The target is a YlxR domain-containing protein: MEPVRTCVGCRARAPRSALLRVVSIDSILVPDERATMPGRGAWVHKTPACVDTALRRRAFVRALRVSGPLDAQTLENRLNGYGNKVNGSK

The starting design is a 90-residue minibinder: MDKLQKIIFNKMKKDKEFRKLIRFARKTKDYKKTDKISNRLHDRIYKEGRKELKNYDKEDIENIFYIFVSALIFAEDSPESLKLLKEVLQ

The two are predicted to dock like this:
Amino acid sequence: MEPVRTCVGCRARAPRSALLRVVSIDSILVPDERATMPGRGAWVHKTPACVDTALRRRAFVRALRVSGPLDAQTLENRLNGYGNKVNGSK
Amino acid sequence: MDKLQKIIFNKMKKDKEFRKLIRFARKTKDYKKTDKISNRLHDRIYKEGRKELKNYDKEDIENIFYIFVSALIFAEDSPESLKLLKEVLQ
Repeated sequence: MEPVRTCVGCRARAPRSALLRVVSIDSILVPDERATMPGRGAWVHKTPACVDTALRRRAFVRALRVSGPLDAQTLENRLNGYGNKVNGSK
Repeated sequence: MDKLQKIIFNKMKKDKEFRKLIRFARKTKDYKKTDKISNRLHDRIYKEGRKELKNYDKEDIENIFYIFVSALIFAEDSPESLKLLKEVLQ
């Protein structure tokens, strides 16, 4: 039985396999795809909606117990999966 | 809410200083001071709830605590969070 964690966006409990672990490295929110990186982690559904809610609520800063602003660009790019950029008109 | 979330949220609801923190954070938006006080209240609530909490994963307890803090401070972003806020502030 895999552990259950809480999504920092919507607060729903889900198996770890249904969530993305996120860590802070040098004030950057980094996806921890295999959940192997050391330190505090925050767990979030792999959807833009849950990540956006967590960012709006400052939930990553608080859950990771870090100070200062966090750069969410890498995390946001991960959720777009590079696939959304191929839908561009170019 | 699952059992652990209920235990933590019920202890938050009973704590007068937690209510003061939520009112302070929502009024002033001073998130640095809010986070400092939140850390202190997390430690106190954990200490006061040790009998019920000691067999749960401490990282999970911390994440749940801070997820509730974030949801309550930014409660207007969902009807579910507003309901939780009313329970805390009553």

The site is rich in arginine. It takes in the target's strand residues R5, T6, R11 and R13, loop residues V8, R40, R58 and R65, and helical residues R56, R57, A59, R62 and A63. The binder meets it mostly with its third and fourth helices. Every structure here, and every gain, loss or tie, is a computed estimate rather than a measurement.

Substitutions are always in the binder. Each mutant is compared with the parent sequence, the best design up to that point.

## Two loop positions

Is binding better after D2E+F74W, or not? Not; it is predicted to be worse. Binder D2 forms a salt bridge with target R13, and binder F74 rests against target R57. The mutant cannot be placed on the target with confidence, so its contacts offer no explanation, and neither substitution can be singled out.

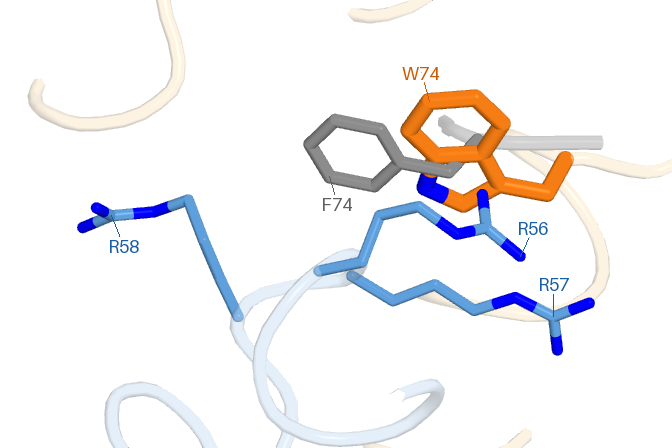
F74W beside target R56, R57 and R58, with the old side chain gray, the new one orange and the target's residues blue. These views use one predicted model apiece and draw its polar contacts as dashes; some don't hold up in repeat predictions, and the text doesn't count them.

## Position 4 in the first helix

What would you expect from L4I? Expect stronger binding, probably. Leucine makes no lasting contact, whereas isoleucine leans on target R13. Binder D57, E59 and D60 also gain contacts with target R5, G41 and the T6 backbone, so the benefit may be partly indirect. L4I enters the parent sequence.

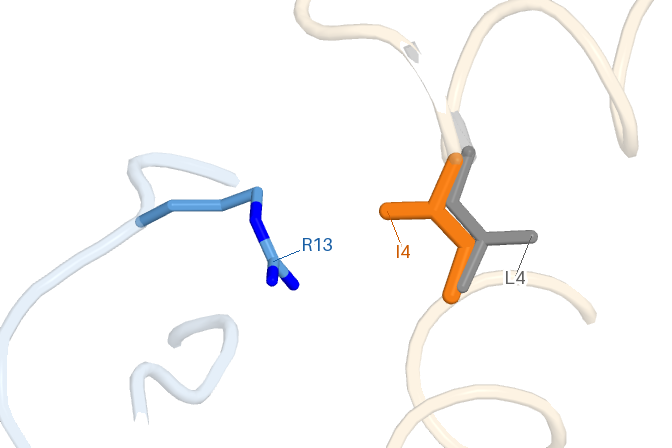
L4I beside target R13.

## A charge reversal at 77

Where does D77K belong: stronger binder, weaker binder or no change? No change is predicted. The loop aspartate's salt bridges to target R56 and R57 disappear, and lysine finds no steady partner. Those bridges seem dispensable, and the parent sequence stands.

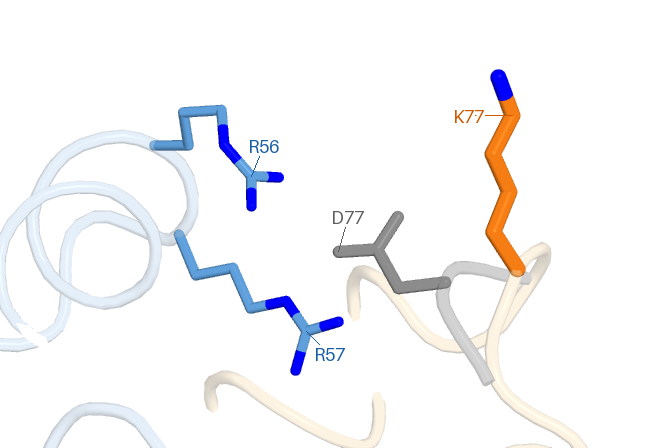
D77K beside target R56 and R57.

## Position 80 in the fifth helix

Is binding better after E80L? Not better; it is predicted to be unchanged. Glutamate pairs with target R11, while leucine makes no stable contact. This charge pair apparently adds little, and the substitution is not kept.

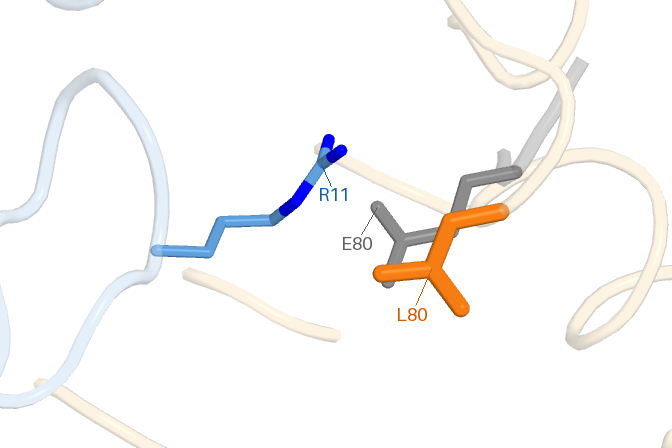
E80L beside target R11.

## Position 70 in the fourth helix

What would you expect if S70Y were applied? Expect roughly unchanged binding. Serine hydrogen-bonds to target R62 and the R57 backbone. Tyrosine gives up those bonds and lies against R57, R58 and R62, while the binder's third helix trades contacts with target R65 for ones with R62. The exchanges may cancel, and serine stays.

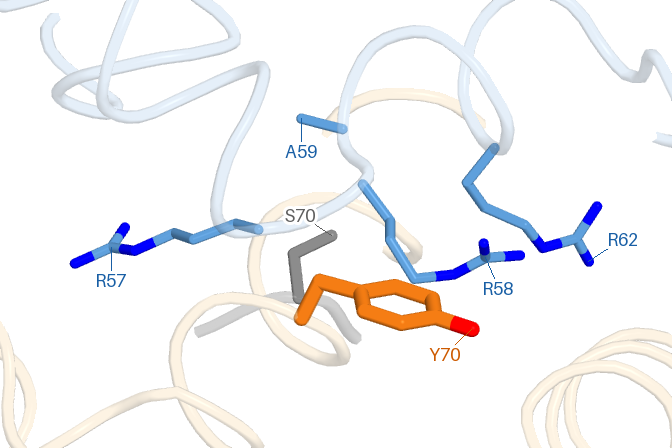
S70Y among target R57, R58, A59 and R62.

## Leucine at 71

Is A71L a stronger binder, a weaker binder or no change? No change, by prediction. Alanine, on the fourth helix, only grazes target R57, and leucine only grazes R11 and R57. The extra hydrocarbon finds little to pack against and is not adopted.

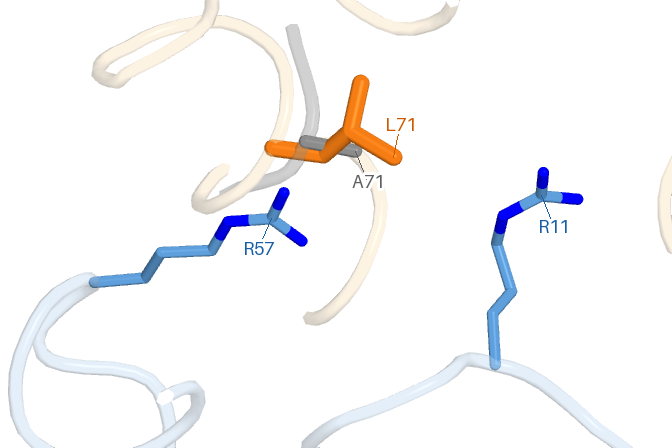
A71L beside target R11 and R57.

## Position 42 in the third helix

Does H42Y improve binding? No; the estimate is about the same. Histidine hydrogen-bonds to target R65, which tyrosine merely brushes. Binder D43 loses its salt bridge to that arginine, but binder Y66 gains packing against it, perhaps in compensation. Histidine remains.

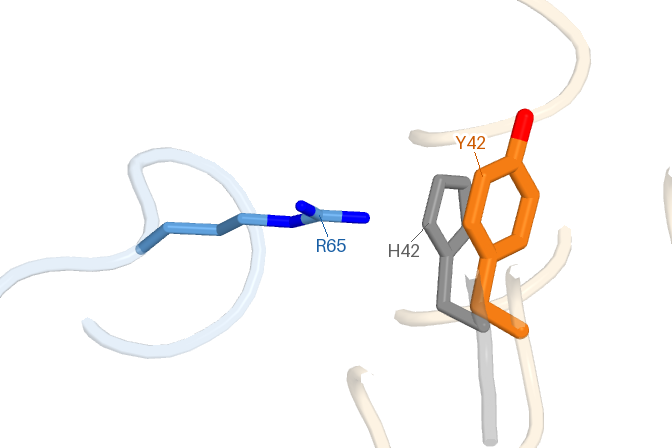
H42Y beside target R65.

## Positions 2 and 39

What would you expect from D2R+N39T? Expect weaker binding, likely. Arginine still touches target R13, but replaces a salt bridge with a meeting of like charges. Threonine, on the third helix, keeps little of asparagine's packing against target R65. Either could be responsible, and both are dropped.

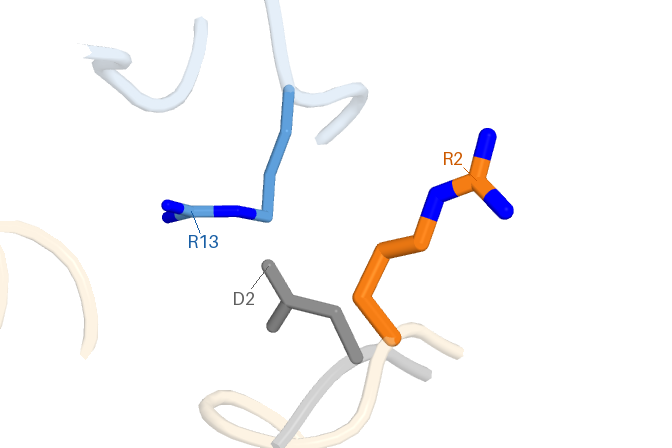
D2R beside target R13.

## Positions 71 and 74

Which bin suits A71S+F74E: stronger, weaker or no change? A much stronger binder, as predicted. Where alanine scarcely reached the target, serine hydrogen-bonds to R11 and R57. Glutamate keeps phenylalanine's packing against target R57 and adds a salt bridge to R62. Both offer oxygen atoms to arginines, which plausibly explains the gain, though this mutant cannot divide the credit. Both join L4I in the parent sequence.

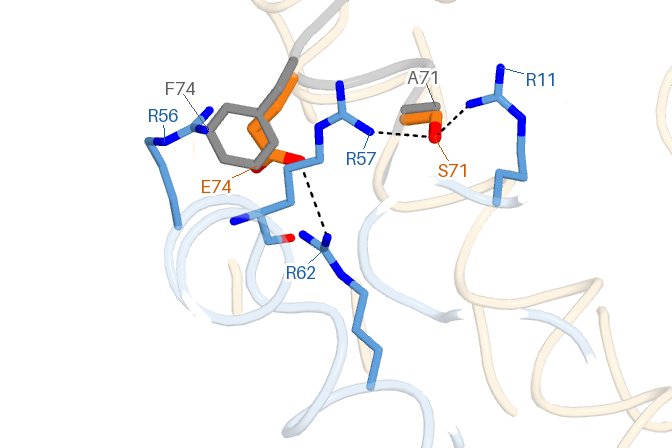
A71S+F74E among target R11, R56, R57 and R62.

## Position 66 in the fourth helix

Is binding better after Y66L, or not? Not; it is predicted to be far worse. Tyrosine lies against target R62 and A63 and hydrogen-bonds to R65. Leucine, shorter and without a hydroxyl, keeps only R62. Binder N39 and H42 also lose hold of target R65, and binder D35 of R58, suggesting that the tyrosine steadies this whole patch. It stays.

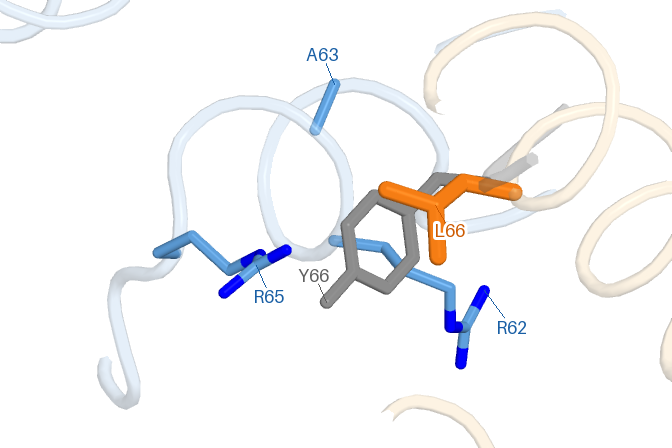
Y66L beside target R62, A63 and R65.

## Neighbors 65 and 66

What would you expect from F65Y+Y66L? Expect much weaker binding. Binder position 65 has no steady target contact with either ring, and L66 again loses target A63 and R65. A new salt bridge from binder E62 to target R65 does not rescue the pair, which is set aside.

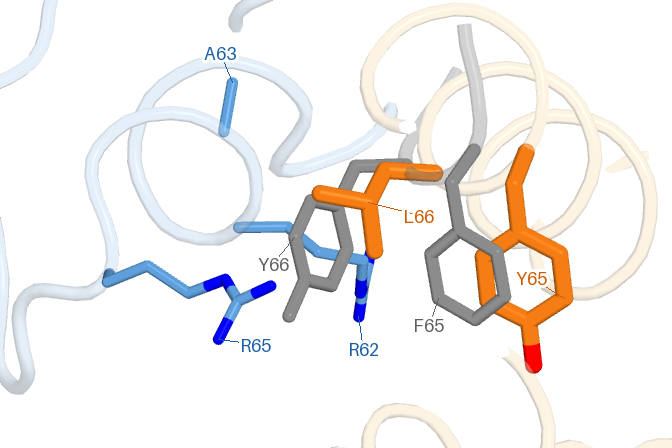
F65Y+Y66L with target R62, A63 and R65.

## Position 65 alone

Is F65Y by itself stronger, weaker or no change? No change is predicted. Neither phenylalanine nor tyrosine engages the target, which points to Y66L as the cause of the previous loss. The parent sequence keeps phenylalanine.

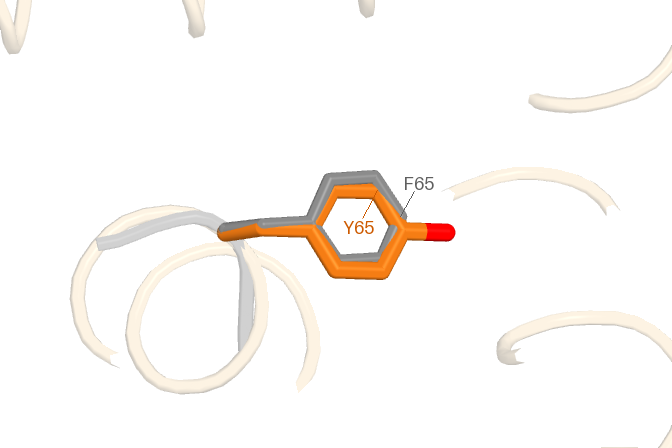
F65Y, with no target residue close enough to be drawn.

## Position 64 in the fourth helix

Is binding better after I64F? No, the prediction is far worse. Isoleucine sits against target T6, which phenylalanine hardly touches. Along the same helix, binder Y66, F68 and S70 lose contacts with target R65, R11 and A59, respectively. The larger ring may disturb how the helix seats, and isoleucine is retained.

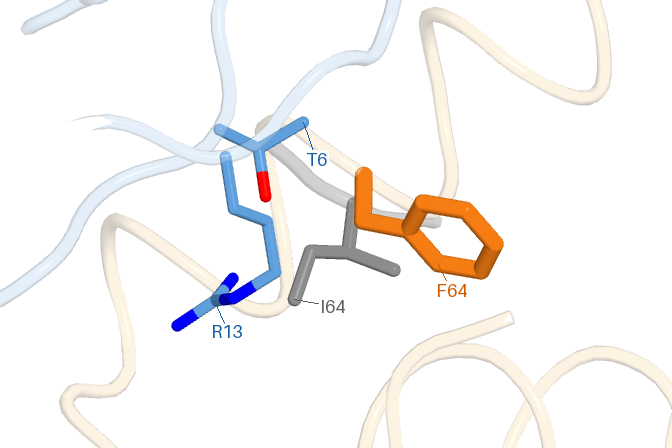
I64F beside target T6 and R13.

## Positions 39 and 66

What would you expect if N39D+Y66L were applied? Expect far weaker binding, likely. Aspartate turns asparagine's packing on target R65 into a salt bridge, but leucine again holds only target R62. The added charge pair apparently cannot replace the tyrosine, and neither substitution is kept.

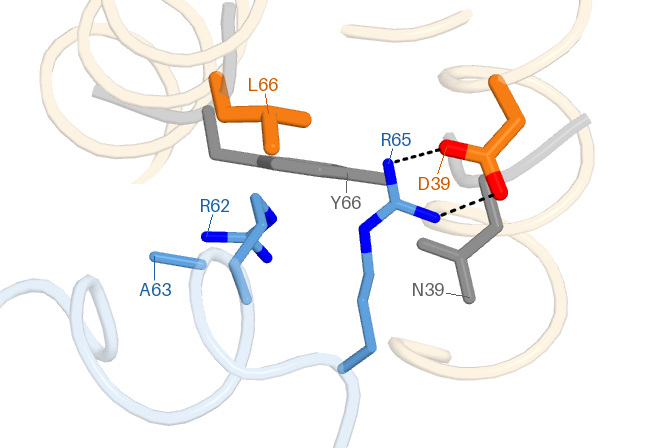
N39D+Y66L with target R62, A63 and R65.

## Positions 40 and 66

Where would you sort R40K+Y66L: stronger, weaker or no change? A much weaker binder, by prediction. Binder position 40, on the third helix, has no steady target partner as arginine or lysine. L66 loses target A63 and R65 as before, probably explaining the drop. The parent sequence stands.

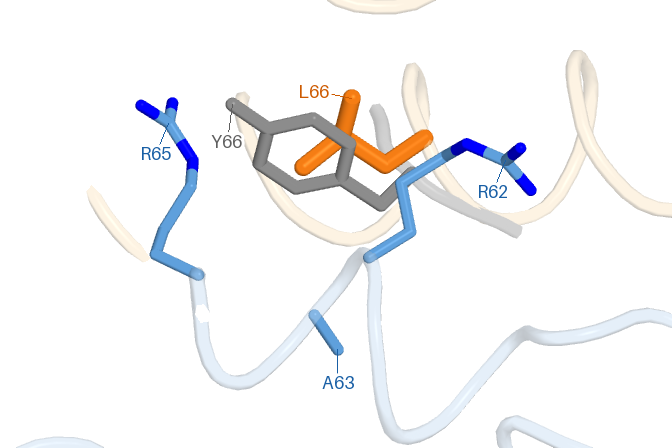
Y66L with target R62, A63 and R65.

## Asparagine at 74

Is binding better after E74N, or not? Not; it is predicted to be worse. Asparagine still touches target R57 but loses the salt bridge to R62, and binder S70 stops packing against target R57 and A59. This suggests that glutamate's charge, and perhaps its length, contributes to the A71S+F74E gain. Glutamate stays.

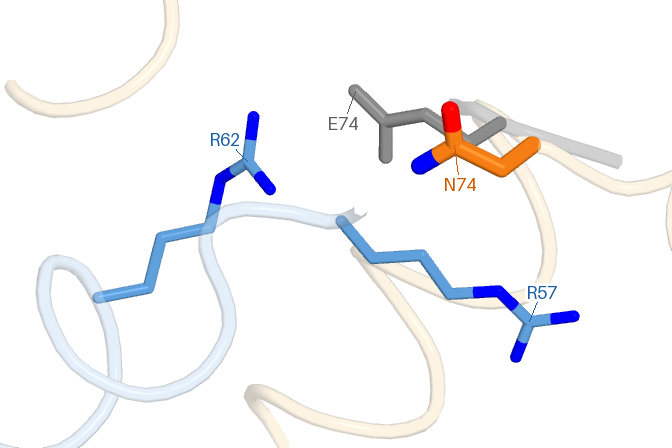
E74N beside target R57 and R62.

## Positions 3 and 66

What would you expect from K3E+Y66L? Expect much weaker binding. An acid might seem to suit this basic target, but position 3, on the binder's first helix, makes no lasting contact with either charge. L66 once more lacks tyrosine's reach to target A63 and R65. The pair is discarded.

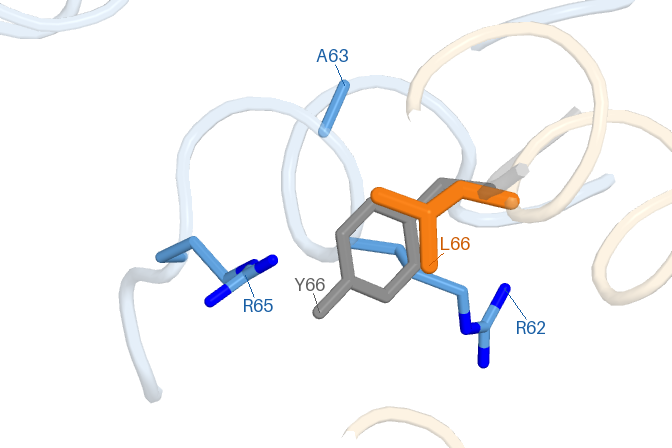
Y66L near target R62, A63 and R65.

## Positions 5 and 60

Is Q5D+D60W a stronger binder, a weaker binder or no change? Far weaker, in the model. Binder D5 swaps glutamine's hydrogen bond to the target R11 backbone for a salt bridge with R13. Tryptophan packs against target V4 and R5, but forfeits D60's hydrogen bonds to T6 and salt bridge to R13. Binder N63 also loses target V8 and W43. Breaking this polar network is a likely cause, though neither substitution is tested alone. Neither is kept.

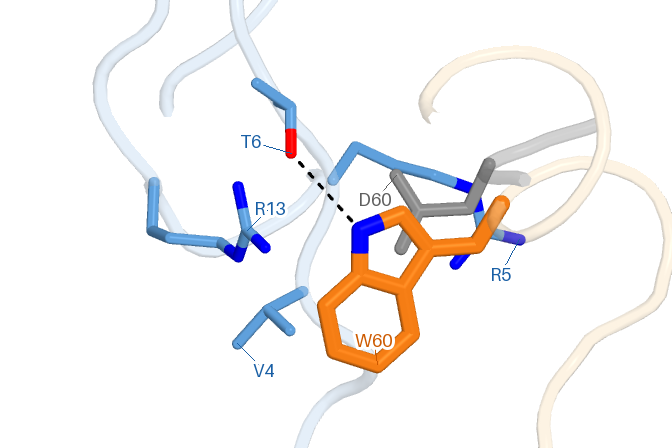
D60W among target V4, R5, T6 and R13.

## Position 59 in the fourth helix

Is binding better after E59D? No, it is predicted to be far worse. Glutamate forms a salt bridge with target R21, rests on G41, and hydrogen-bonds to the G41 backbone and to W43. Aspartate, one carbon shorter, keeps only the salt bridge. Reach seems to matter here beyond charge, and glutamate stays.

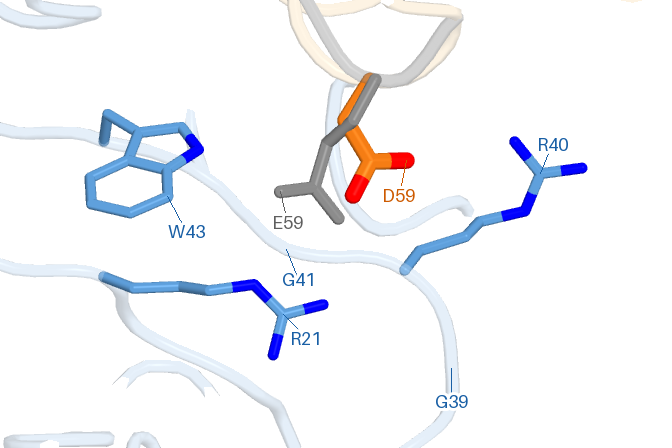
E59D among target R21, G39, R40, G41 and W43.

## The resulting design

The best design carries L4I+A71S+F74E and is predicted to bind far better than the start, with a confidently modelled interface: MDKIQKIIFNKMKKDKEFRKLIRFARKTKDYKKTDKISNRLHDRIYKEGRKELKNYDKEDIENIFYIFVSSLIEAEDSPESLKLLKEVLQ

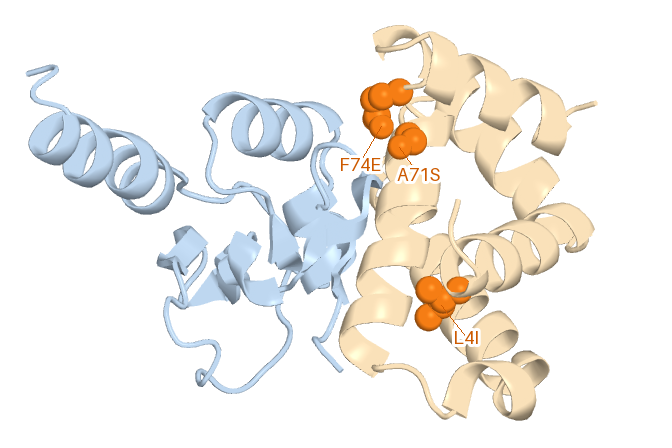
The final complex, with the target pale blue, the binder pale orange and the side chains that differ from the start as orange spheres.

## What this target wants from a binder

The predictions favor a fourth helix that offers precisely placed polar groups to the target. They favor glutamate at binder position 59, long enough to reach target G41 and W43, isoleucine at 64 against target T6, and tyrosine at 66 spanning target R62, A63 and R65. Aspartate at 60 also looks valuable, though that evidence comes from a double mutant.

Where this helix ends, the predictions favor serine at 71 together with glutamate at 74, engaging target R11, R57 and R62. Isoleucine is preferred to leucine at 4, although its own contact with target R13 does not persist in the final model.

Avoid shortening E59, putting phenylalanine at 64 or replacing E74 with asparagine. Above all avoid Y66L, which no accompanying substitution rescues. The three double mutants that alter position 2 or 60 also fare worse in the predictions. Binder positions 42, 65, 70, 77 and 80 tolerate the substitutions tried, even where salt bridges are lost. On this arginine-rich surface, the predictions favor an acid's placement and reach over negative charge alone.